The starting design was an 83-residue helical minibinder, modelled against a phage portal protein from Peribacillus. The target sequence may represent just one domain of that protein.

Target: MKLAYKYDKNTLQYVPGGDILLNDNDPIPKWYTDNPPVTTGGQGMYKPKFVNGLWEEASENTIPIPPVLPKTEMEILQEDNLALKMAIAEMAEKIESEKIEMMLAVAELAELIKGGA

Starting design: SLPPAERAAQQAGIEQMEAYYNSALHILQQILKNPSEEDRRRLEETIRIIEEFARDPSPAVAEAARSRLETIDRLMREARRRQ

The two are predicted to dock like this:
């Protein structure tokens, strides 16, 4: 089984929702193509035109926001885990920086005590 | 009717939804050629995104999303019937 994609006879633009299912050996009806309106990477094209047997995506002035597949629960958890690890690393850096500042302050006090003597 | 900014947001929503629809049809075609659990899962997730557009506050966006979902459902039912 295969899909056939409808385009307008006048504008040559893809008609979303006009898609039909055919048997593999069925002839492709007039104003349909079995060439899917997707980019090389498999992403759906925005308002593509069927020109010379190929889909051409809309001009740069109308380039759509590409579709973003939903994140799985695993991807969400992985992102949360990474964010937590980054927050812990930031806190560890602050602790180490405060430790260094404390060590310098102690060294300064030690010099003052020695000089005061 | 609508202010220019709201009209632009409505159009962007429709355009984004239709790109997900095109992706859903591509995944469906891959399933029809070579069934796979991963592609079935990808299709279901893509359909869920389109369903969110069917709940959009803009009636135009919601209606367009519903129409695309009806087409996907019809194609899937027809594919099952022919198996």
């Amino acid at each position: 089984m295969k899909l056939a994609y409808k385009y307008d006879k006048n504008t040559l633009q893809y008609v979303p929702g006009g898609d039909i299912l055919l048997n593999d050996n069925d002839p492709i009806p007039k104003w349909y193509t079995d060439n899917p309106p997707v980019t090389t990477g498999g992403q759906g094209m925005y308002k593509p035109k069927f020109v010379n047997g190929l889909w051409e995506e809309a001009s740069e002035n109308t380039i759509p926001i590409p579709p973003v597949l939903p994140k799985t629960e695993m991807e969400i958890l992985q992102e949360d885990n990474l964010a937590l690890k980054m927050a812990i690393a930031e806190m560890a850096e602050k602790i180490e920086s405060e430790k260094i500042e404390m060590m310098l302050a102690v060294a300064e006090l030690a010099e003052l005590i020695k000089g005061g003597a | 009717s609508l202010p220019p900014a709201e009209r632009a947001a409505q159009q962007a929503g429709i355009e984004q939804m239709e790109a997900y629809y095109n992706s859903a049809l591509h995944i469906l075609q891959q399933i029809l050629k070579n069934p796979s659990e991963e592609d079935r899962r990808r299709l279901e997730e893509t359909i869920r995104i389109i369903e969110e557009f069917a709940r959009d506050p803009s009636p135009a966006v919601a209606e367009a999303a519903r129409s695309r979902l009806e087409t996907i459902d019809r194609l899937m039912r027809e594919a099952r019937r022919r198996q």

The binder's first helix lay across a surface of loops and strands, reaching from the target's Y46 past Y14 to Y5 and L3. The third helix ran alongside the target's P16 to N23 and met M1, while the second touched only the target's P70. Every structure described here was computed, and each rise, fall or lack of change in affinity is likewise an estimate, not a measurement.

Each variant was made from the parent, the best design up to that point, and compared with it. Edited positions belong to the binder, and the residues they contact belong to the target.

## Variant 1: Q29I + R74Y

In the parent, Q29 hydrogen-bonded to the target's Y5, and R74 to the backbone of D19. Predicted affinity decreased with the double edit. The variant could not be placed reliably on the target, so its contacts were unknown, and the effects of the two bulky, less polar replacements could not be separated.

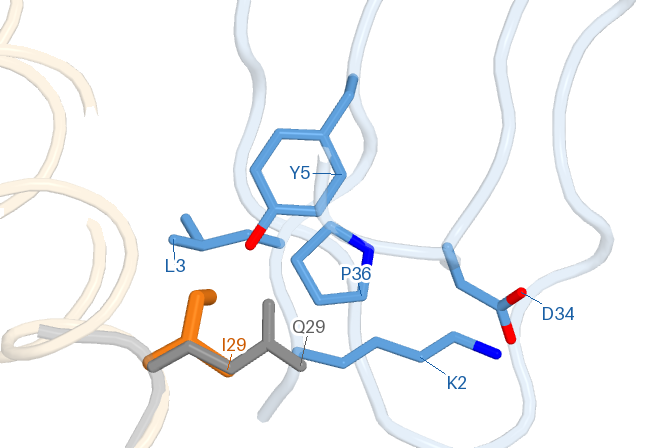
Q29I is overlaid on the parent's pose near the target's L3, Y5 and P36, with the old side chain gray, the new one orange and target residues blue. Throughout, dashed lines are the polar contacts of just the one model drawn; only those that persist from model to model count as bonds in the text.

## Variant 2: S23A + L25F

S23 formed a hydrogen bond with the backbone of the target's G44, and L25 rested against Y5 and D19. The pair lowered predicted affinity and left the binding geometry uncertain. Alanine lacks serine's hydroxyl, and phenylalanine needs more room than leucine, so either could have been responsible.

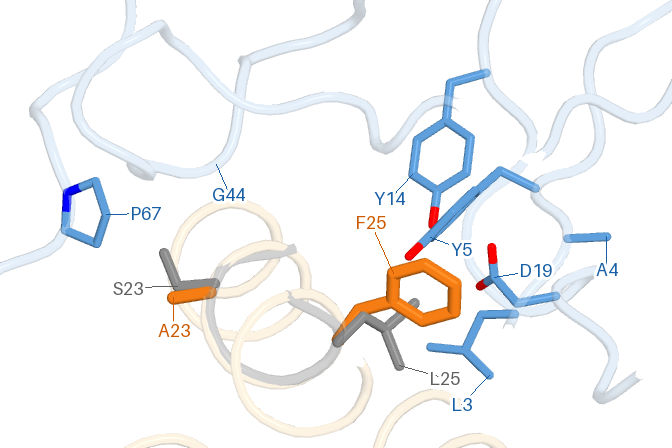
S23A + L25F is overlaid on the parent's pose beside the target's Y5, D19 and G44.

## Variant 3: Q29G

This edit removed the side chain that hydrogen-bonded to the target's Y5. Predicted affinity was essentially unchanged, and the parent was kept. G29 only grazed L3. The bond to Y5 therefore seemed dispensable, and its loss alone was an unlikely explanation for variant 1.

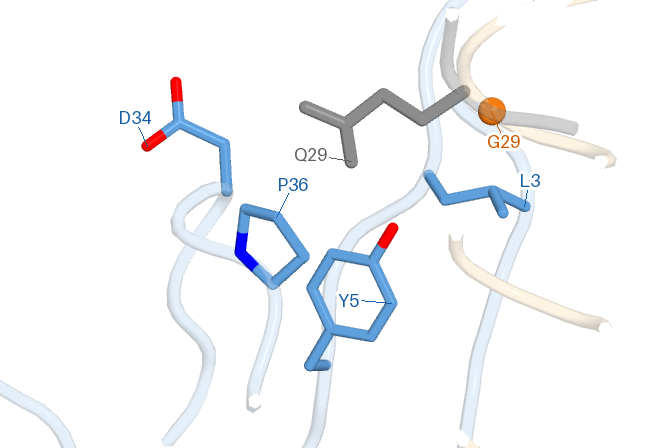
Q29G is shown with the target's L3, Y5, D34 and P36.

## Variant 4: H26S + R68N

H26 lay against the target's V38 and G42, while R68, on the third helix, lay against P16. Shortening both decreased predicted affinity. No dependable pose emerged. The smaller side chains may have covered these loops less well, though neither edit was tested alone.

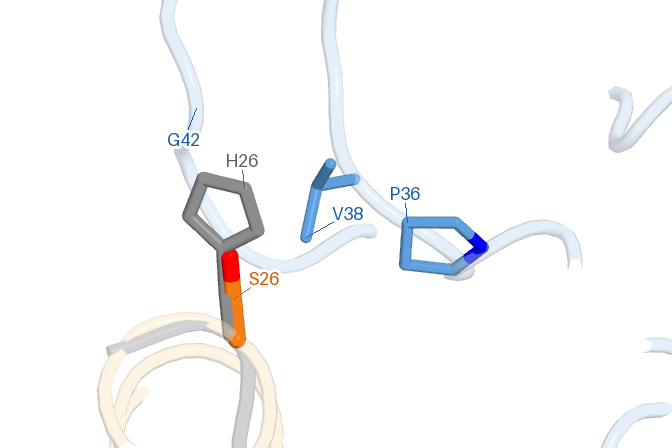
H26S is overlaid on the parent's pose near the target's P36, V38 and G42.

## Variant 5: R74K

Lysine kept the positive charge of R74, which donated a hydrogen bond to the backbone of the target's D19. Predicted affinity held about level, so the parent stayed. K74 made no persistent contact, and the binder's A19 and Y20 lost their packing on P67. Apparently these interactions contributed little.

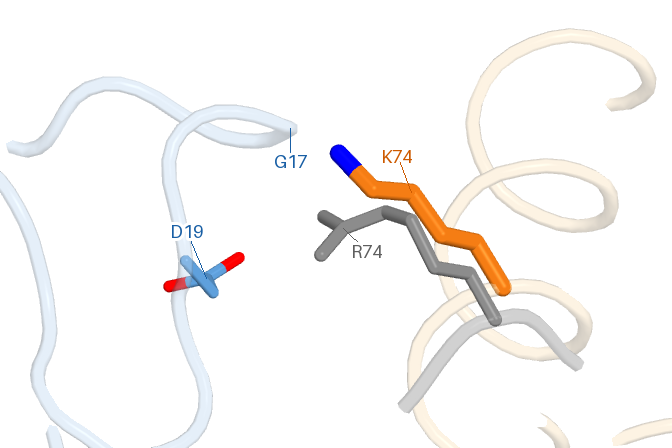
R74K is shown beside the target's G17 and D19.

## Variant 6: E15Y + E18K

E15 both packed against and hydrogen-bonded to the target's Y46, and E18 touched P16. Replacing the two glutamates brought a decrease in predicted affinity, with no trustworthy pose to inspect. The resulting shift toward positive charge may have been unwelcome near the target's K47, but the tyrosine's bulk could also have mattered.

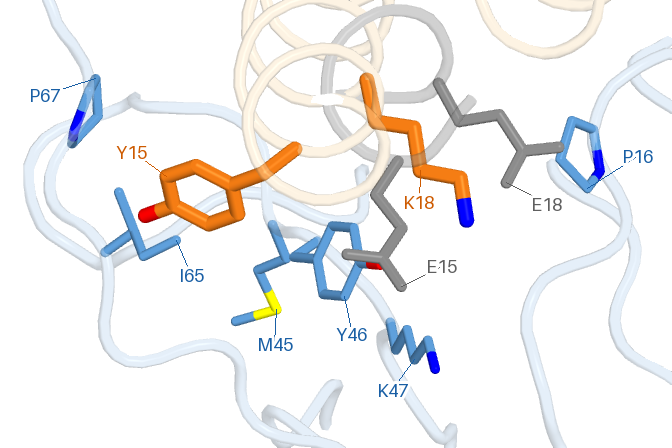
E15Y + E18K is shown with the target's P16, Y46, K47 and P67.

## Variant 7: E45I + R82W

E45 touched the target's P70. R82 packed against M1 and L21 and hydrogen-bonded to N23 and the L21 backbone. Predicted affinity fell, and the variant's placement was unresolved. Tryptophan may have been a poor substitute for arginine's flexible stem and polar tip, although E45I could have contributed.

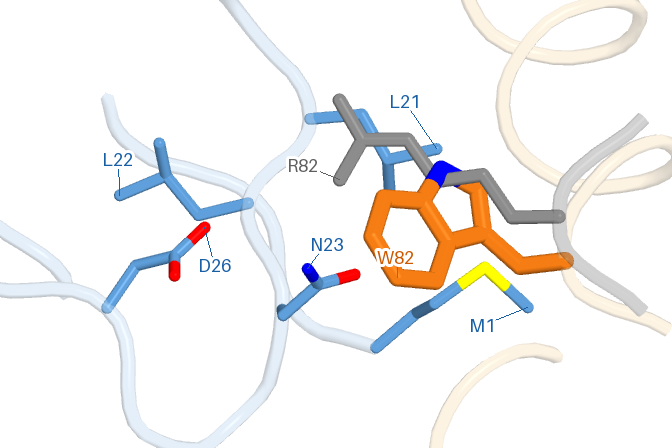
R82W is overlaid on the parent's pose near the target's M1, L21 and N23.

## Variant 8: E78K

This edit reversed the charge of E78, which leaned on the target's L21. On its own it decreased predicted affinity, and no reliable complex was obtained. Contact with a leucine does not explain a charge preference. One possibility is that glutamate steadied the binder's R74 and R82, a helical turn to either side, whereas lysine repelled them.

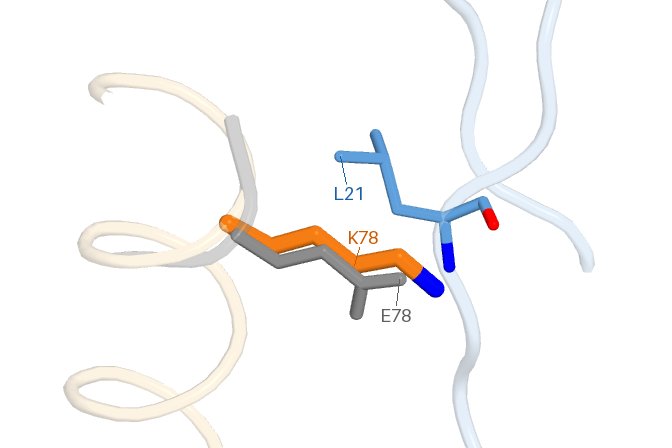
E78K is overlaid on the parent's pose next to the target's L21.

## Variant 9: N22V + N34S

N22 sat against the target's Y14 and G44 and hydrogen-bonded to the backbone of M45. N34, in a binder loop, had no lasting target contact. Predicted affinity increased greatly, and this variant became the parent.

V22 gave up the hydrogen bond but kept Y14 and G44 and added P37, while R68 gained packing on G17. A compact hydrophobic side chain plausibly suited the space between tyrosine and proline rings better than an amide, which is costly to strip of water. S34 remained off the interface, making valine the likelier cause, though it was not isolated.

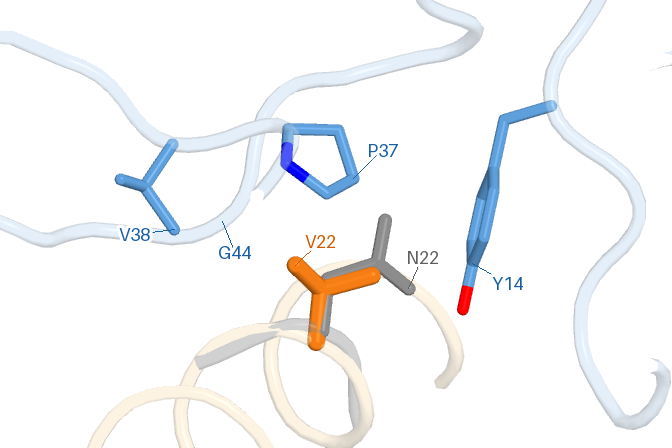
N22V is shown among the target's Y14, P37, V38 and G44, with the old binder overlaid on the new pose.

## Variant 10: L75M + Q83N

L75 nestled against the target's L3, D19 and I20, whereas the terminal Q83 had no regular partner. The outcome was a decrease in predicted affinity. M75 kept leucine's partners and N83 brushed M1, but the pose shifted. L32 reached M1, while T71 lost G17 and R82 lost its packing on L21. This may reflect a poorer seating of the third helix.

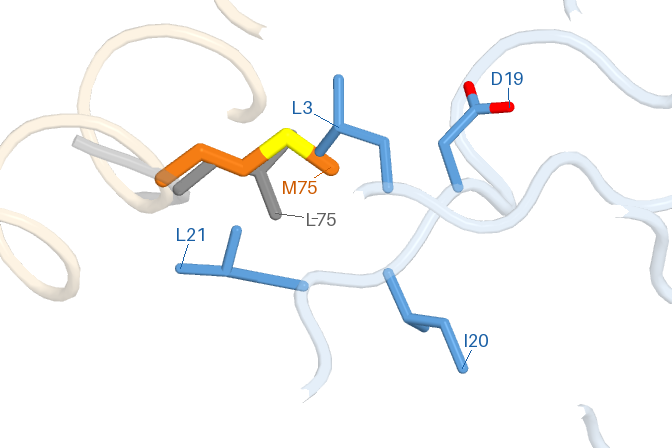
L75M is shown with the target's L3, D19, I20 and L21, with the old binder overlaid on the new pose.

## Variant 11: L25I + R82I

L25 packed on the target's Y5 and D19, and R82 combined packing on M1 and L21 with hydrogen bonds to N23 and the L21 backbone. Predicted affinity decreased sharply. Both isoleucines retained the packing partners, but the hydrogen bonds at 82 disappeared. A79 also lost M1, while T46 gained P70. The missing polar tip, the altered branching at 25, or both could account for the drop.

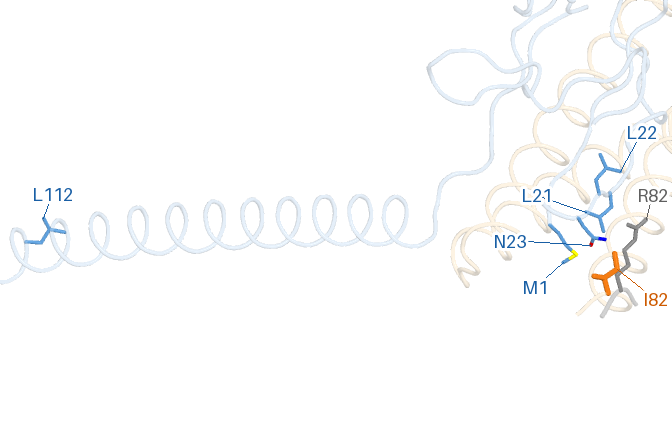
R82I is shown near the target's M1, L21 and N23.

## Variant 12: Y21A

Y21 lay against the target's P16, G17 and D19, hydrogen-bonding to D19 and the G17 backbone. Trimming it to alanine increased predicted affinity, and the edit was carried forward. A21 had no stable target contact, the pose moved, and R68 lost G17. These losses do not explain the gain. Perhaps removing the ring let the helices settle more comfortably.

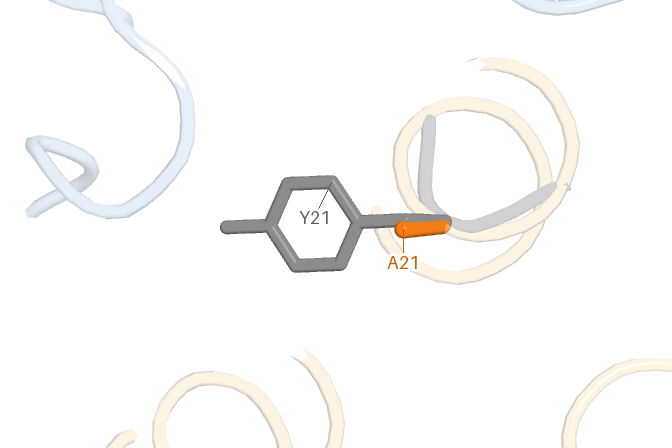
Y21A is shown with the old binder overlaid on the new pose and no target residue close enough to draw.

## Variant 13: V22F + R68Y

V22 fitted against the target's Y14, P37 and G44, and R68 touched P16. With aromatic rings at both positions, predicted affinity dropped steeply and no convincing pose was found. Crowding was plausible at either site, but the pair could not show which ring was at fault.

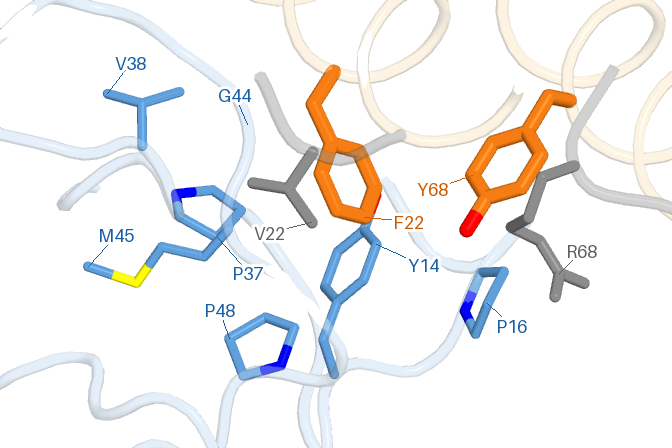
V22F + R68Y is shown with the target's Y14, P16, P37 and G44.

## Variant 14: L25V + R55Q

In this parent, L25 contacted the target's L3, Y5 and D19, while R55 on the second helix made no sustained contact. A large decrease in predicted affinity followed. V25 kept the same partners and Q55 stayed clear of the target, but the binder shifted. Q11 and E18 lost their contacts with Y46, Q29 lost its packing on Y5, and E15 gained K47.

Together with the phenylalanine and isoleucine variants, this suggested that leucine's particular shape mattered at 25, although each replacement came with a second edit.

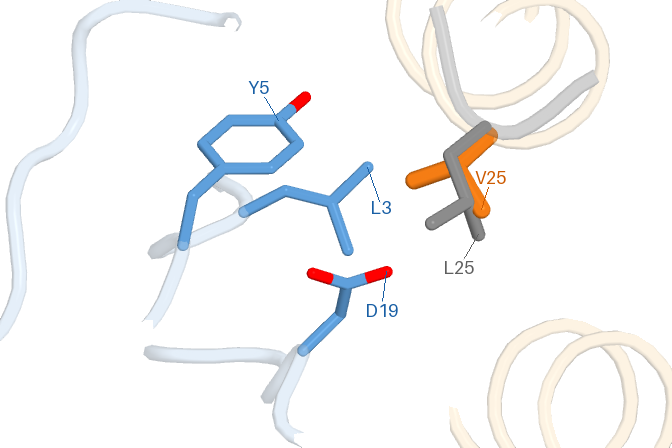
L25V is shown with the target's L3, Y5 and D19, with the old binder overlaid on the new pose.

## Variant 15: I31G + L43M

Neither I31 on the first helix nor L43 on the second consistently touched the target. Predicted affinity increased, giving a new parent. The replacements also stayed off the interface, but the pose changed. E15 gained K47, R68 regained G17, and L32 moved from L3 to K2, while Q11 and E18 let go of Y46. The benefit was probably indirect, perhaps through repacking within the binder, and could not be assigned to either edit.

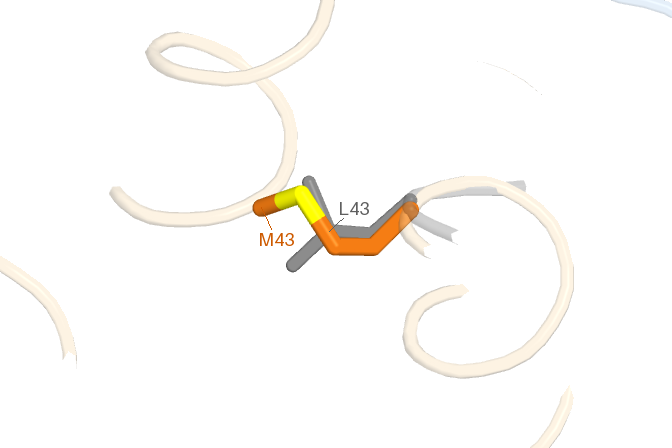
L43M is shown with the old binder overlaid on the new pose and no target residue within drawing range.

## Variant 16: R68Y

R68 now lay along the target's P16 and G17. Tyrosine here, with no accompanying edit, caused a large decrease in predicted affinity. Y68 kept P16, lost G17, and hydrogen-bonded to Y14 and D19. Elsewhere, E15 bonded to Y46, R82 bonded to the L21 backbone, and A79 touched M1.

The added contacts do not explain the result. Arginine's flexibility, or its positive charge near the acidic D19, may have been worth more. R68Y might thus have sufficed to cause the decrease in variant 13, leaving V22F unresolved.

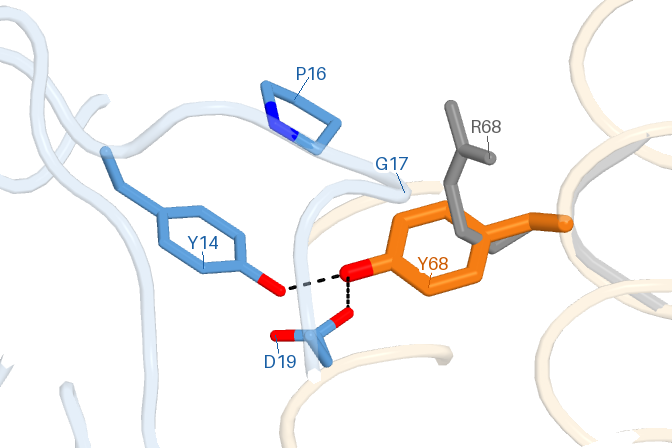
R68Y is shown with the target's Y14, P16, G17 and D19, with the old binder overlaid on the new pose.

## Variant 17: L28Y + L75G

L28 packed against the target's L3, and L75 against D19 and I20. Predicted affinity was much lower for this pair. Y28 only skimmed L3, G75 made only a faint contact with L21, and L32 lost K2. R68 gained a hydrogen bond to Y14 and a salt bridge with D19, which evidently did not compensate. Lost hydrophobic packing was the likely cause, and glycine may also have weakened the third helix.

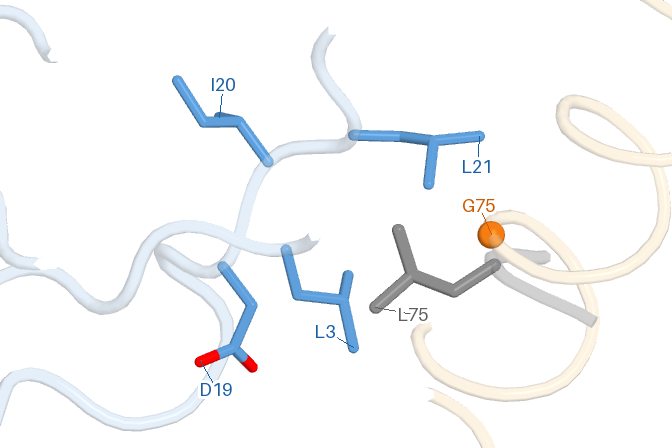
L75G is shown with the target's L3, D19, I20 and L21.

## The resulting design

The best design overall was variant 15, carrying Y21A + N22V + I31G + N34S + L43M. Its predicted affinity was far above that of the starting design, and its interface was modelled with confidence.

Final design: SLPPAERAAQQAGIEQMEAYAVSALHILQQGLKSPSEEDRRRMEETIRIIEEFARDPSPAVAEAARSRLETIDRLMREARRRQ

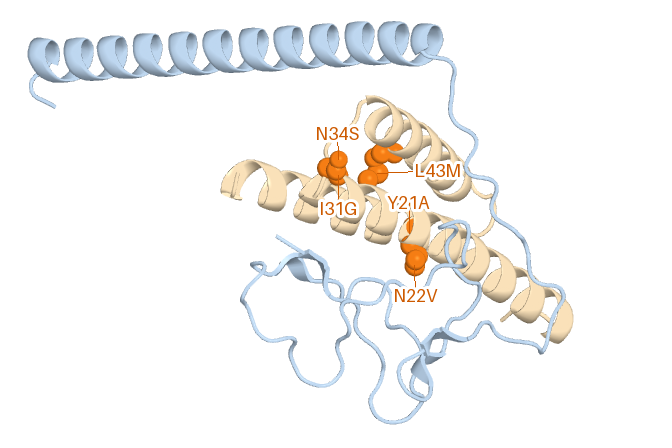
The whole final complex is shown with the target pale blue, the binder pale orange, and side chains that differ from the start as orange spheres.

## What the target wants from a binder

On the first helix, the predictions favored a compact hydrophobic residue at 22, against the target's Y14, P37 and G44, with a small alanine beside it at 21. They also favored keeping leucine at 25, against Y5 and D19, and at 28, against L3. S23 and H26 held the target's loop from V38 to G44, while E15 and E18 met Y46, K47 and P16. Apart from Y21A, the evidence at these positions came from paired edits.

On the third helix, the predictions favored arginine over tyrosine at 68, beside the target's P16 and G17, and glutamate over lysine at 78, beside L21. Paired edits supported leucine at 75, against D19 and I20, and arginine at 82, where it could both pack on M1 and L21 and bond to N23. The second helix added a salt bridge from R48 to the target's E79, whose value was untested.

The changes to avoid, on these predictions, were new aromatic bulk at the interface, reshaping or removing the interface leucines, and turning interface glutamates into lysines. Hydrogen bonds were a poor guide: those at 21, 22, 29 and 74 could be lost with no net predicted cost, and new ones from a tyrosine at 68 accompanied a large predicted decrease.